# Tuning a nanobody against the PRC barrel of RimM

A leucine on an exposed strand marked the centre of this site, offering a binder both a backbone to pair with and a hydrophobic side chain to cover. It belonged to the target, the PRC barrel domain of ribosome maturation factor RimM from Rhodococcus jostii.

Target sequence: PDEFYDHELEGLSVRLADGTEVGTVIEVLHSAAGELLSIRRAGDQSGELLVPFVAAIVTSVSVADGVALIDPPEGL

Starting nanobody: EVQLVESGGGVVQPGGSLRLSCAASGFTISKYLMYWYRQAAGIERELIAYIIMEDFTKYVDSVKGRFTISRDNSENTMYLQMNSLRAEDTGLYYCARSSGANPAIFLVDKDPGHWGQGTLVTVSS

This is the structural model for those sequences.
Amino acid sequence: PDEFYDHELEGLSVRLADGTEVGTVIEVLHSAAGELLSIRRAGDQSGELLVPFVAAIVTSVSVADGVALIDPPEGL
Amino acid sequence: EVQLVESGGGVVQPGGSLRLSCAASGFTISKYLMYWYRQAAGIERELIAYIIMEDFTKYVDSVKGRFTISRDNSENTMYLQMNSLRAEDTGLYYCARSSGANPAIFLVDKDPGHWGQGTLVTVSS
Repeated sequence: PDEFYDHELEGLSVRLADGTEVGTVIEVLHSAAGELLSIRRAGDQSGELLVPFVAAIVTSVSVADGVALIDPPEGL
Repeated sequence: EVQLVESGGGVVQPGGSLRLSCAASGFTISKYLMYWYRQAAGIERELIAYIIMEDFTKYVDSVKGRFTISRDNSENTMYLQMNSLRAEDTGLYYCARSSGANPAIFLVDKDPGHWGQGTLVTVSS
């Protein structure tokens, strides 16, 4: 997760491992502690989900495929 | 008994600065997604900024670069530093708290469950 530029992450389709669409990355938030992905939720243009950009939660990123997979510990 | 109390509003000239405070009680501010909203006359409240976790922040475009949200966990208080104020920033400013404590992933609330009473900011020459 720490080898990507913001522009490479913005626009990725975010999905669960089973292929369920979660949303699209619209922004990467930064602090001294790391990064959060800001995600526009699928089917709800005003909905926003914030996901820590850490390996425990973001399990794969493919810029070539335009997809990031997440495995949130409590689900969605 | 969750309470949020805003202060620091006032009258300021265009280009001026104000610092708003949101004193929180009944909960630990660092465990929640915290928001600033504003409401101009005749308009619904609009979200302008939020802060979560280790000072992750986000701003609407109209205030980005001019406003800075922060917090002091030892005082259980959130702040909004407003610089380069414009007439369009006039309104009633509210702080708000998310409905639940910080989960591993976070839903940004469309309708926060807890609000302060607001503090008025007037930008006029």

Every structure and binding effect described here was predicted by computation, not measured. Residues are numbered sequentially along each chain, without an antibody numbering scheme. Each mutant was built from and compared with the reference, the best design up to that point.

## The target's exposed strand and its flanks

In the starting model, Phe106 and Val108 of the nanobody's CDR3 loop made backbone hydrogen bonds to that leucine, target Leu50, and to target Glu48. CDR2 lay over the target's hairpin from Leu29 to Leu36.

The first mutant, with aspartate in place of Ala104, tryptophan in place of Leu107 and aspartate in place of Lys110, was predicted to be tolerated. Asp104 still lay against target Pro73, and the larger Trp107 reached target Leu49 as well as Arg41. Reversing the charge at 110 removed a salt bridge to target Asp44. Added packing may have offset that loss, and the starting design remained the reference.

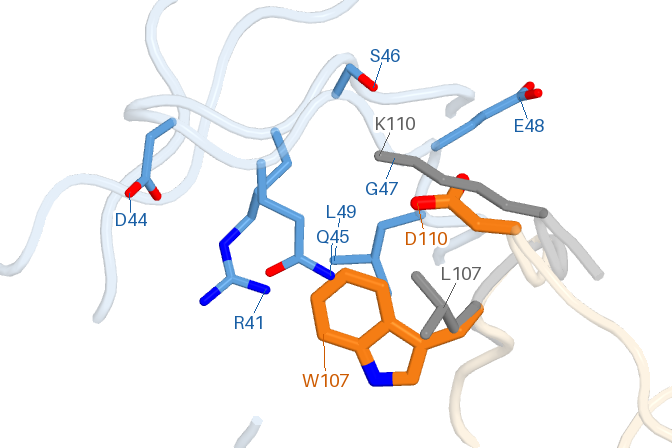
Tryptophan in place of Leu107 and aspartate in place of Lys110 near target Arg41, Asp44 and Leu49, with old side chains gray, new ones orange and target residues blue. In every panel, a dashed line is a polar contact in that particular model; a bond that most other predictions lack is treated as absent in the text.

Methionine in place of Tyr50, tyrosine in place of Ala104 and leucine in place of Phe106 were together predicted to diminish binding. In the reference, binder Tyr50 hydrogen-bonded to target Glu48 and joined Phe106 in covering target Leu50. Losing those rings may have mattered, but the mutant could not be placed reliably, so its contacts offered no explanation.

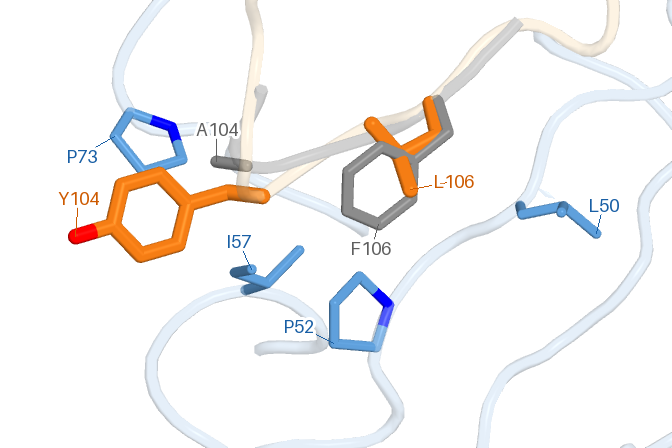
Tyrosine in place of Ala104 and leucine in place of Phe106, with target Leu50, Pro52 and Pro73.

With isoleucine in place of Phe56 and phenylalanine in place of Asn102, the nanobody was expected to be a stronger binder. Ile56 kept to target Leu29, His30, Ser31 and Leu36 but released Gly34 and Glu35, while binder Met53 settled onto target Ala33 and Gly34, and binder Ile52 onto target Leu36. In CDR3, Phe102 met target Pro52, where asparagine had found no lasting partner. A closer CDR2 fit, the ring against proline, or both could explain the gain. This mutant became the reference.

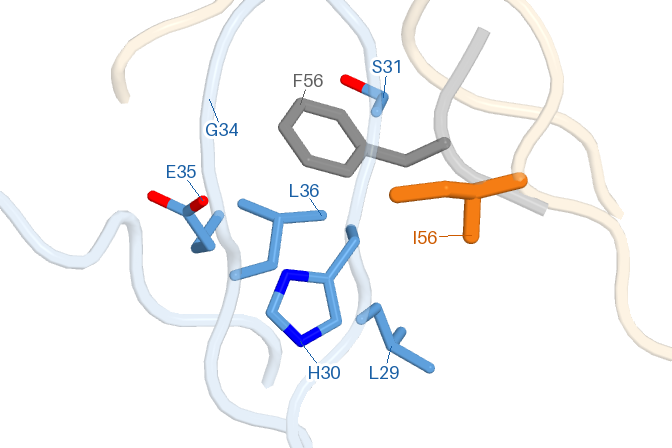
Isoleucine in place of Phe56 beside target Leu29, His30, Ser31 and Leu36.

The calculation strongly disfavored histidine in place of Tyr50 combined with arginine in place of Val108. Arg108 preserved the backbone pairing and even added a salt bridge to target Glu48. The shorter His50, however, lost tyrosine's hydrogen bond to that glutamate and its contact with target Leu50, and CDR2 loosened around target Leu36. The new charge pair apparently could not compensate.

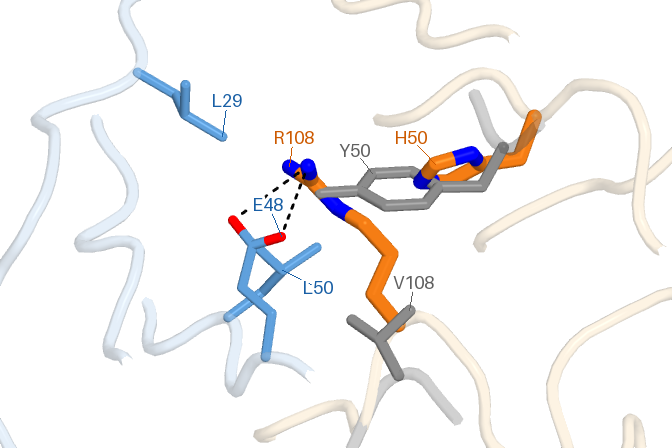
Arginine in place of Val108 and histidine in place of Tyr50 around target Leu29, Glu48 and Leu50.

## The hairpin and the hydrophobic surface under CDR3

Threonine in place of Met53 with methionine in place of Phe106 was predicted to be very damaging. Met53 had stretched across target Ser31, Ala33, Gly34 and Leu36, whereas threonine only grazed Ser31. Met106 held the backbone bond to target Leu50 without packing against it, and binder Phe102 left target Pro52. Both loops lost nonpolar contact, so neither swap could be blamed alone.

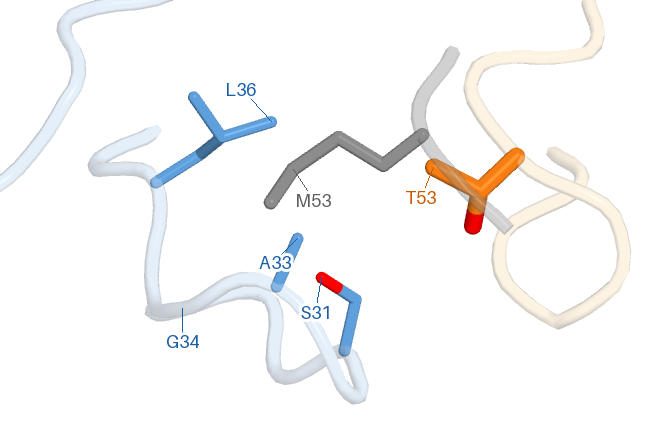
Threonine in place of Met53, facing target Ser31, Ala33, Gly34 and Leu36.

Glycine in place of Ala104 and leucine in place of Phe106 gave what was expected to be a weaker binder. Position 104 hardly met the target with either residue. Leu106 retained the backbone bond to target Leu50 but lost the ring's packing there, the likelier cause: strand pairing needs only the backbone, while covering a neighbour depends on side-chain shape.

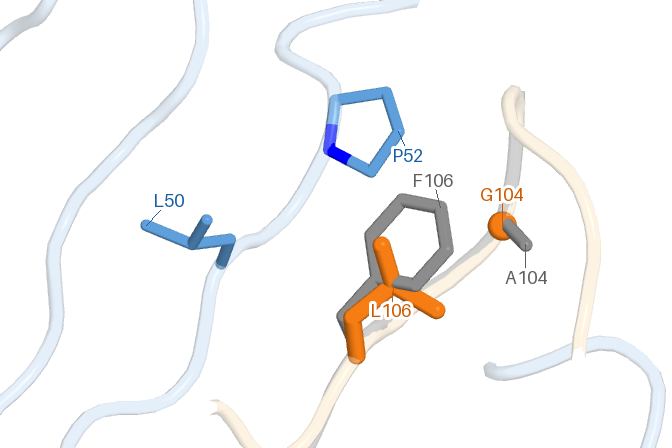
Leucine in place of Phe106 and glycine in place of Ala104 near target Leu50 and Pro52.

A mutant carrying glutamine in place of Met53 and methionine in place of Ile105 was disfavored by the calculation. Gln53 traded broad contact with the hairpin for a hydrogen bond to target Ser31, and binder Ile52 and Ile56 came off target Leu36. Ile105 had occupied a hydrophobic patch of target Leu49, Val51, Ile57, Pro72 and Leu76, and methionine reached all but Leu76. The hydrogen bond, which must compete with water, was probably a poor exchange for the packing.

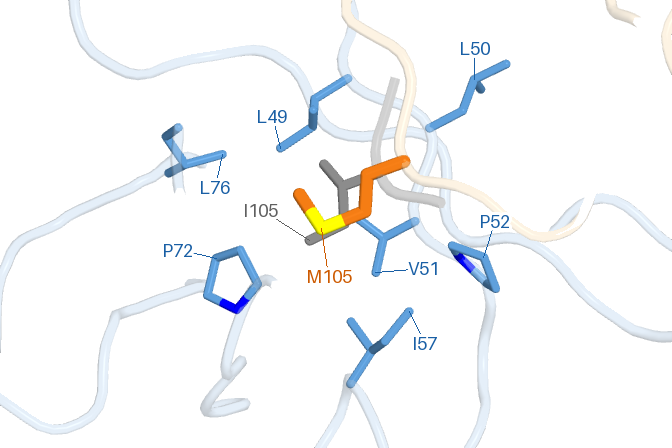
Methionine in place of Ile105 among target Leu49, Val51, Ile57, Pro72 and Leu76.

Methionine in place of Ile56 and tyrosine in place of Phe106 were predicted to be damaging. The contacts did not explain this, since both positions kept their partners and binder Asp109 even gained a hydrogen bond to the backbone of target Gly47. Ordering a flexible methionine or partly burying a hydroxyl might have carried a cost.

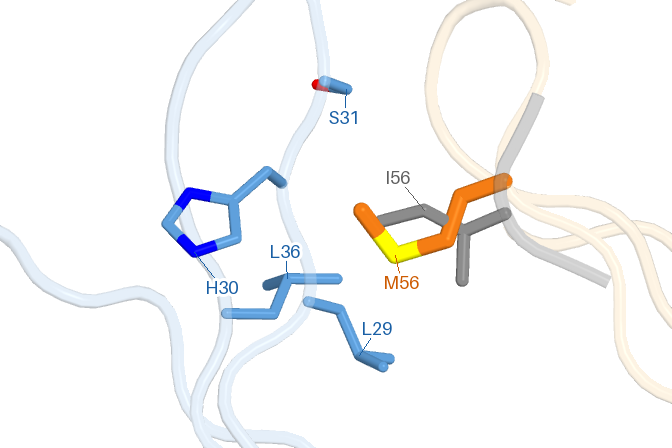
Methionine in place of Ile56 with target Leu29, His30, Ser31 and Leu36.

Putting phenylalanine in place of Ile105 and valine in place of Phe106 was predicted to diminish binding. Phe105 stayed in the hydrophobic patch, touching target Ile70 instead of Ile57. Val106 paired with the backbone of target Leu50 but no longer covered it. Adjacent side chains on a strand point in opposite directions, so a ring at 105 presumably could not stand in for one at 106.

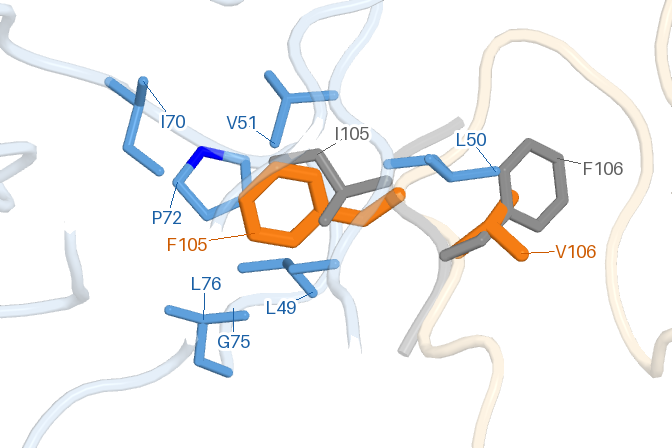
Phenylalanine in place of Ile105 and valine in place of Phe106, with target Leu49, Leu50, Val51, Ile70 and Pro72.

## CDR2 and the strand pairing

A much weaker binder was expected from arginine in place of Met53 and tyrosine in place of Ile56. Arg53 hydrogen-bonded to the backbone of target Ala33 and packed there, but gave up the rest of the hairpin. Tyr56 lost target His30 and Ser31, and binder Tyr50 lost its hold on target Glu48 and Leu50. The bulkier, more polar pair may have unseated CDR2.

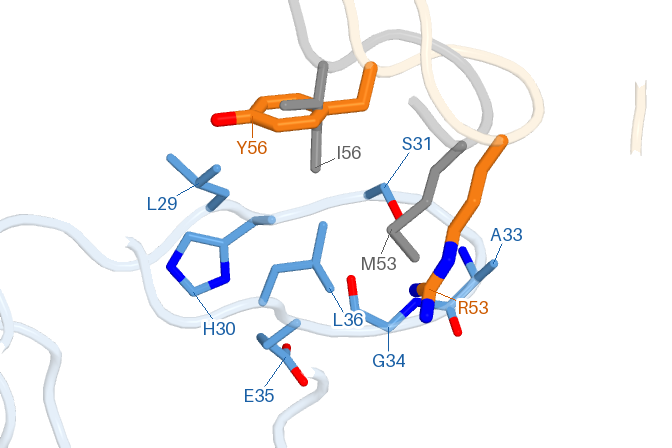
Arginine in place of Met53 and tyrosine in place of Ile56 along target Leu29, Ser31, Ala33 and Leu36.

Tryptophan in place of Ile52 together with leucine in place of Lys58 was predicted to diminish binding sharply. Lys58 had formed a salt bridge with target Glu27 and rested on target Leu29, and leucine did neither. Trp52 still touched target Leu36, but binder Met53 and Ile56 no longer did. Crowding by the indole and loss of the charge pair were both plausible causes.

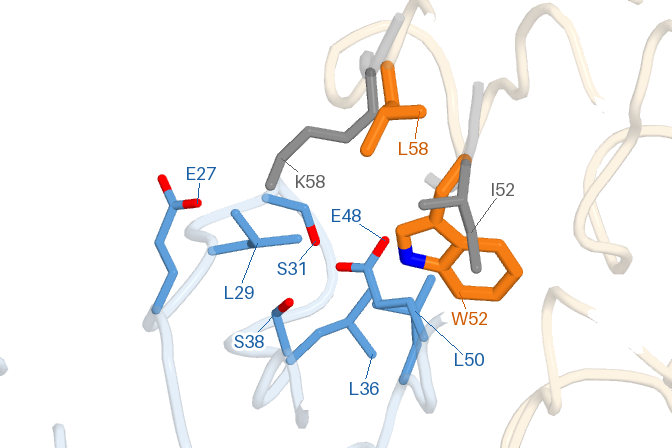
Leucine in place of Lys58 and tryptophan in place of Ile52 near target Glu27, Leu29, Leu36 and Glu48.

The next mutant had methionine in place of Phe106 and tyrosine in place of Val108, and the calculation heavily disfavored it. No trustworthy model of this complex emerged. The original residues had paired with target Leu50 and Glu48 and packed over them, so changing both shapes may have disturbed the centre of the interface.

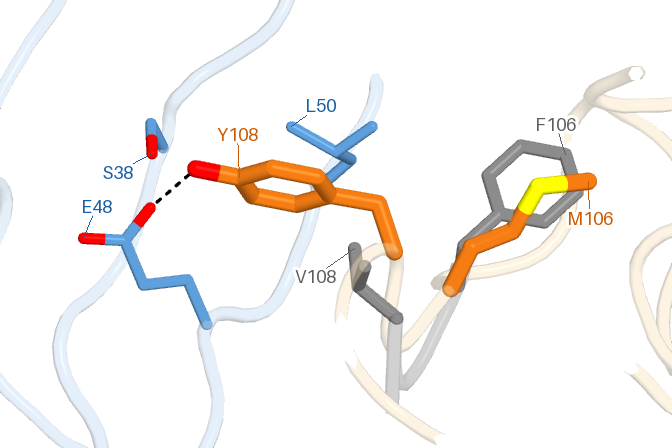
Tyrosine in place of Val108 and methionine in place of Phe106, with target Ser38, Glu48 and Leu50.

Threonine in place of Met53, this time with serine in place of Lys110, was predicted to be damaging. Neither residue at 110 had a stable target contact, which pointed toward position 53. Thr53 reached only target Ser31, and as in the earlier threonine mutant, binder Tyr50, Ile56 and Phe102 lost packing on target Leu50, Leu36 and Pro52, respectively. The repeated pattern suggested that Met53 helped seat other parts of the binder.

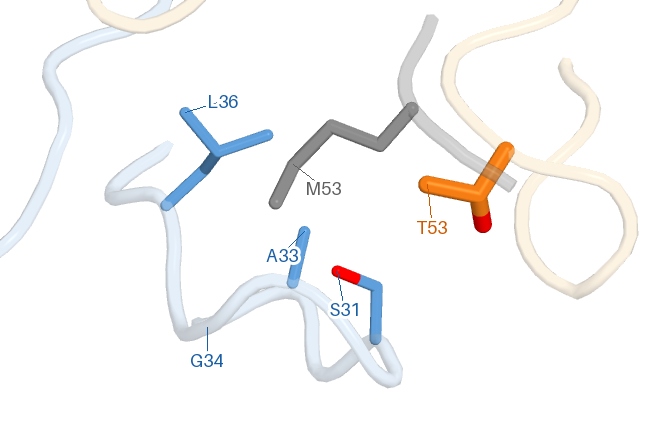
Threonine in place of Met53 next to target Ser31, Ala33, Gly34 and Leu36.

With aspartate in place of Tyr50, alanine in place of Met53 and leucine in place of Ile105, the design was expected to be a far weaker binder. Its placement was too uncertain for contacts to be read. On chemical grounds, Asp50 could have been repelled by target Glu48, and alanine was unlikely to span the hairpin as methionine had.

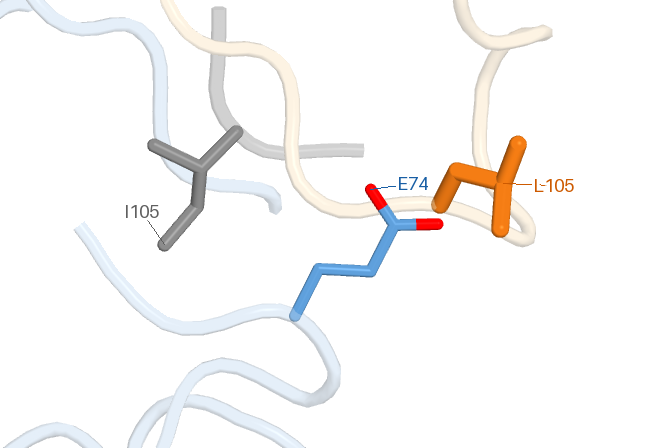
Leucine in place of Ile105, with the old binder laid onto the new pose and target Glu74 drawn.

## The flanks of CDR3

Asparagine in place of Asp55 and tyrosine in place of Asp109 were disfavored by the calculation. Both aspartates had only brushed the target, and Asn55 made no lasting contact. Tyr109 lay against target Ser46 and Gly47, while binder Leu107 lost target Arg41. That exchange did not clearly account for the result.

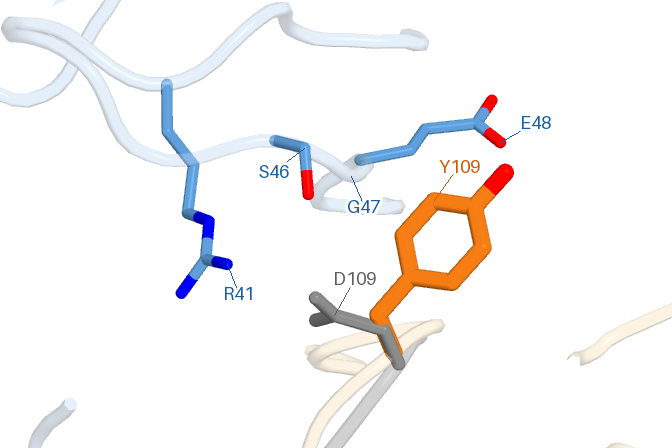
Tyrosine in place of Asp109 beside target Arg41, Ser46, Gly47 and Glu48.

Tyrosine in place of Phe102 and aspartate in place of Leu107 were predicted to boost binding. Tyr102 kept its ring on target Pro52 and also reached target Leu36. Where leucine had merely leaned on target Arg41, Asp107 formed a salt bridge with it and still touched target Leu49. Each swap added an interaction while keeping its old partners, so either may have contributed. Both were carried into the new reference.

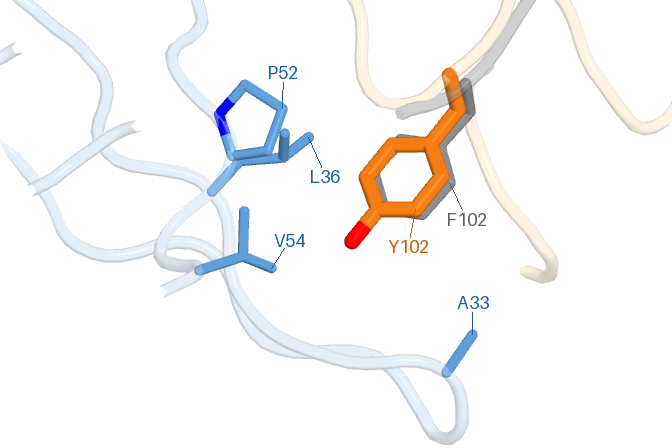
Tyrosine in place of Phe102 among target Ala33, Leu36, Pro52 and Val54.

Isoleucine in place of Gly100, proline in place of Ala101 and glycine in place of Ala104 were predicted to be neutral. Positions 100 and 101 had no steady partner before or after, and 104 only skimmed target Leu50 and Pro52. Some packing appeared elsewhere, including binder Ile105 on target Pro73, without evident benefit. The reference was unchanged.

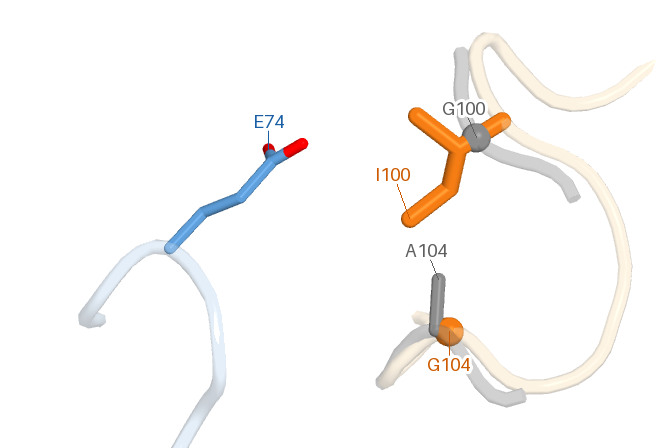
Glycine in place of Ala104 and isoleucine in place of Gly100, with target Glu74.

Glycine in place of Ala104, glutamate in place of Asp107 and isoleucine in place of Val108 were predicted to be slightly advantageous. Gly104 remained marginal, Glu107 kept the salt bridge to target Arg41, and Ile108 kept valine's backbone bond and its packing on target Glu48 and Leu50. The visible change was at binder Lys110, which left the like charge of target Arg41 and paired with target Asp44. That shift might explain the small gain, though it could not be traced to one swap. The mutant became the reference.

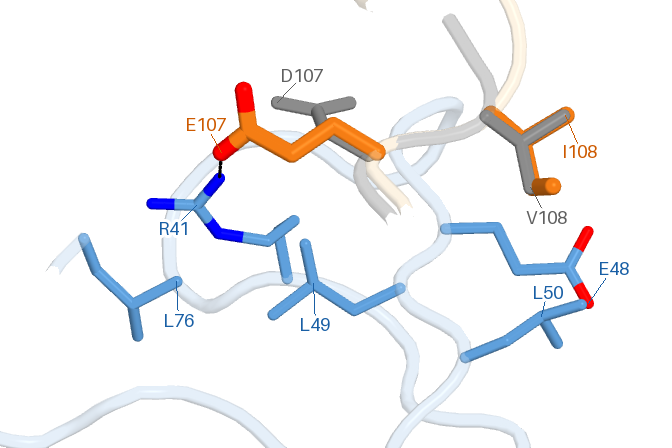
Glutamate in place of Asp107 and isoleucine in place of Val108 near target Arg41, Glu48, Leu49 and Leu50.

## The whole interface

That last reference was the best design overall and was expected to be a far stronger binder than the start. It carried isoleucine in place of Phe56, tyrosine in place of Asn102, glycine in place of Ala104, glutamate in place of Leu107 and isoleucine in place of Val108.

Final nanobody: EVQLVESGGGVVQPGGSLRLSCAASGFTISKYLMYWYRQAAGIERELIAYIIMEDITKYVDSVKGRFTISRDNSENTMYLQMNSLRAEDTGLYYCARSSGAYPGIFEIDKDPGHWGQGTLVTVSS

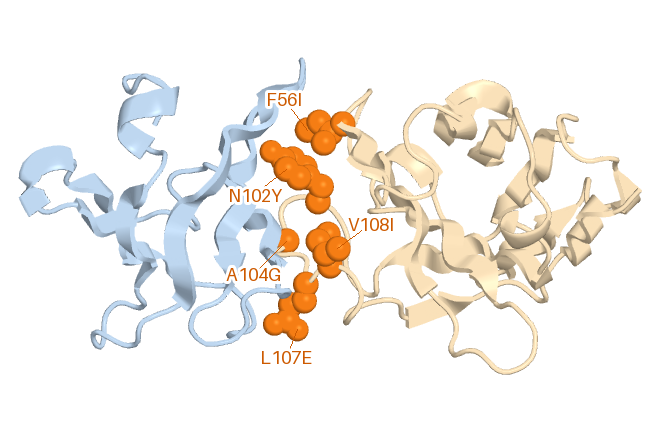
The final complex, with the target pale blue, the binder pale orange and side chains that differ from the start as orange spheres.

Because every mutant combined swaps, the preferences of single positions remained inferences. In CDR3, the predictions favored backbone pairing with target Glu48 and Leu50, covered by phenylalanine at 106 and valine or isoleucine at 108. Around this core they favored isoleucine at 105 in the hydrophobic patch, an aromatic ring at 102 on target Pro52, and an acid at 107 facing target Arg41. Binder positions 100, 101 and 104 appeared permissive.

In CDR2, the predictions favored Met53 and compact isoleucines at 52 and 56 over the hairpin, with Tyr50 hydrogen-bonded to target Glu48 and Lys58 paired with target Glu27. They disfavored mutants with short or polar residues at 53, bulky rings at 52 or 108, or replacements for Tyr50, Lys58 or Phe106. New hydrogen bonds and salt bridges were favored only in designs that also kept the central hydrophobic packing.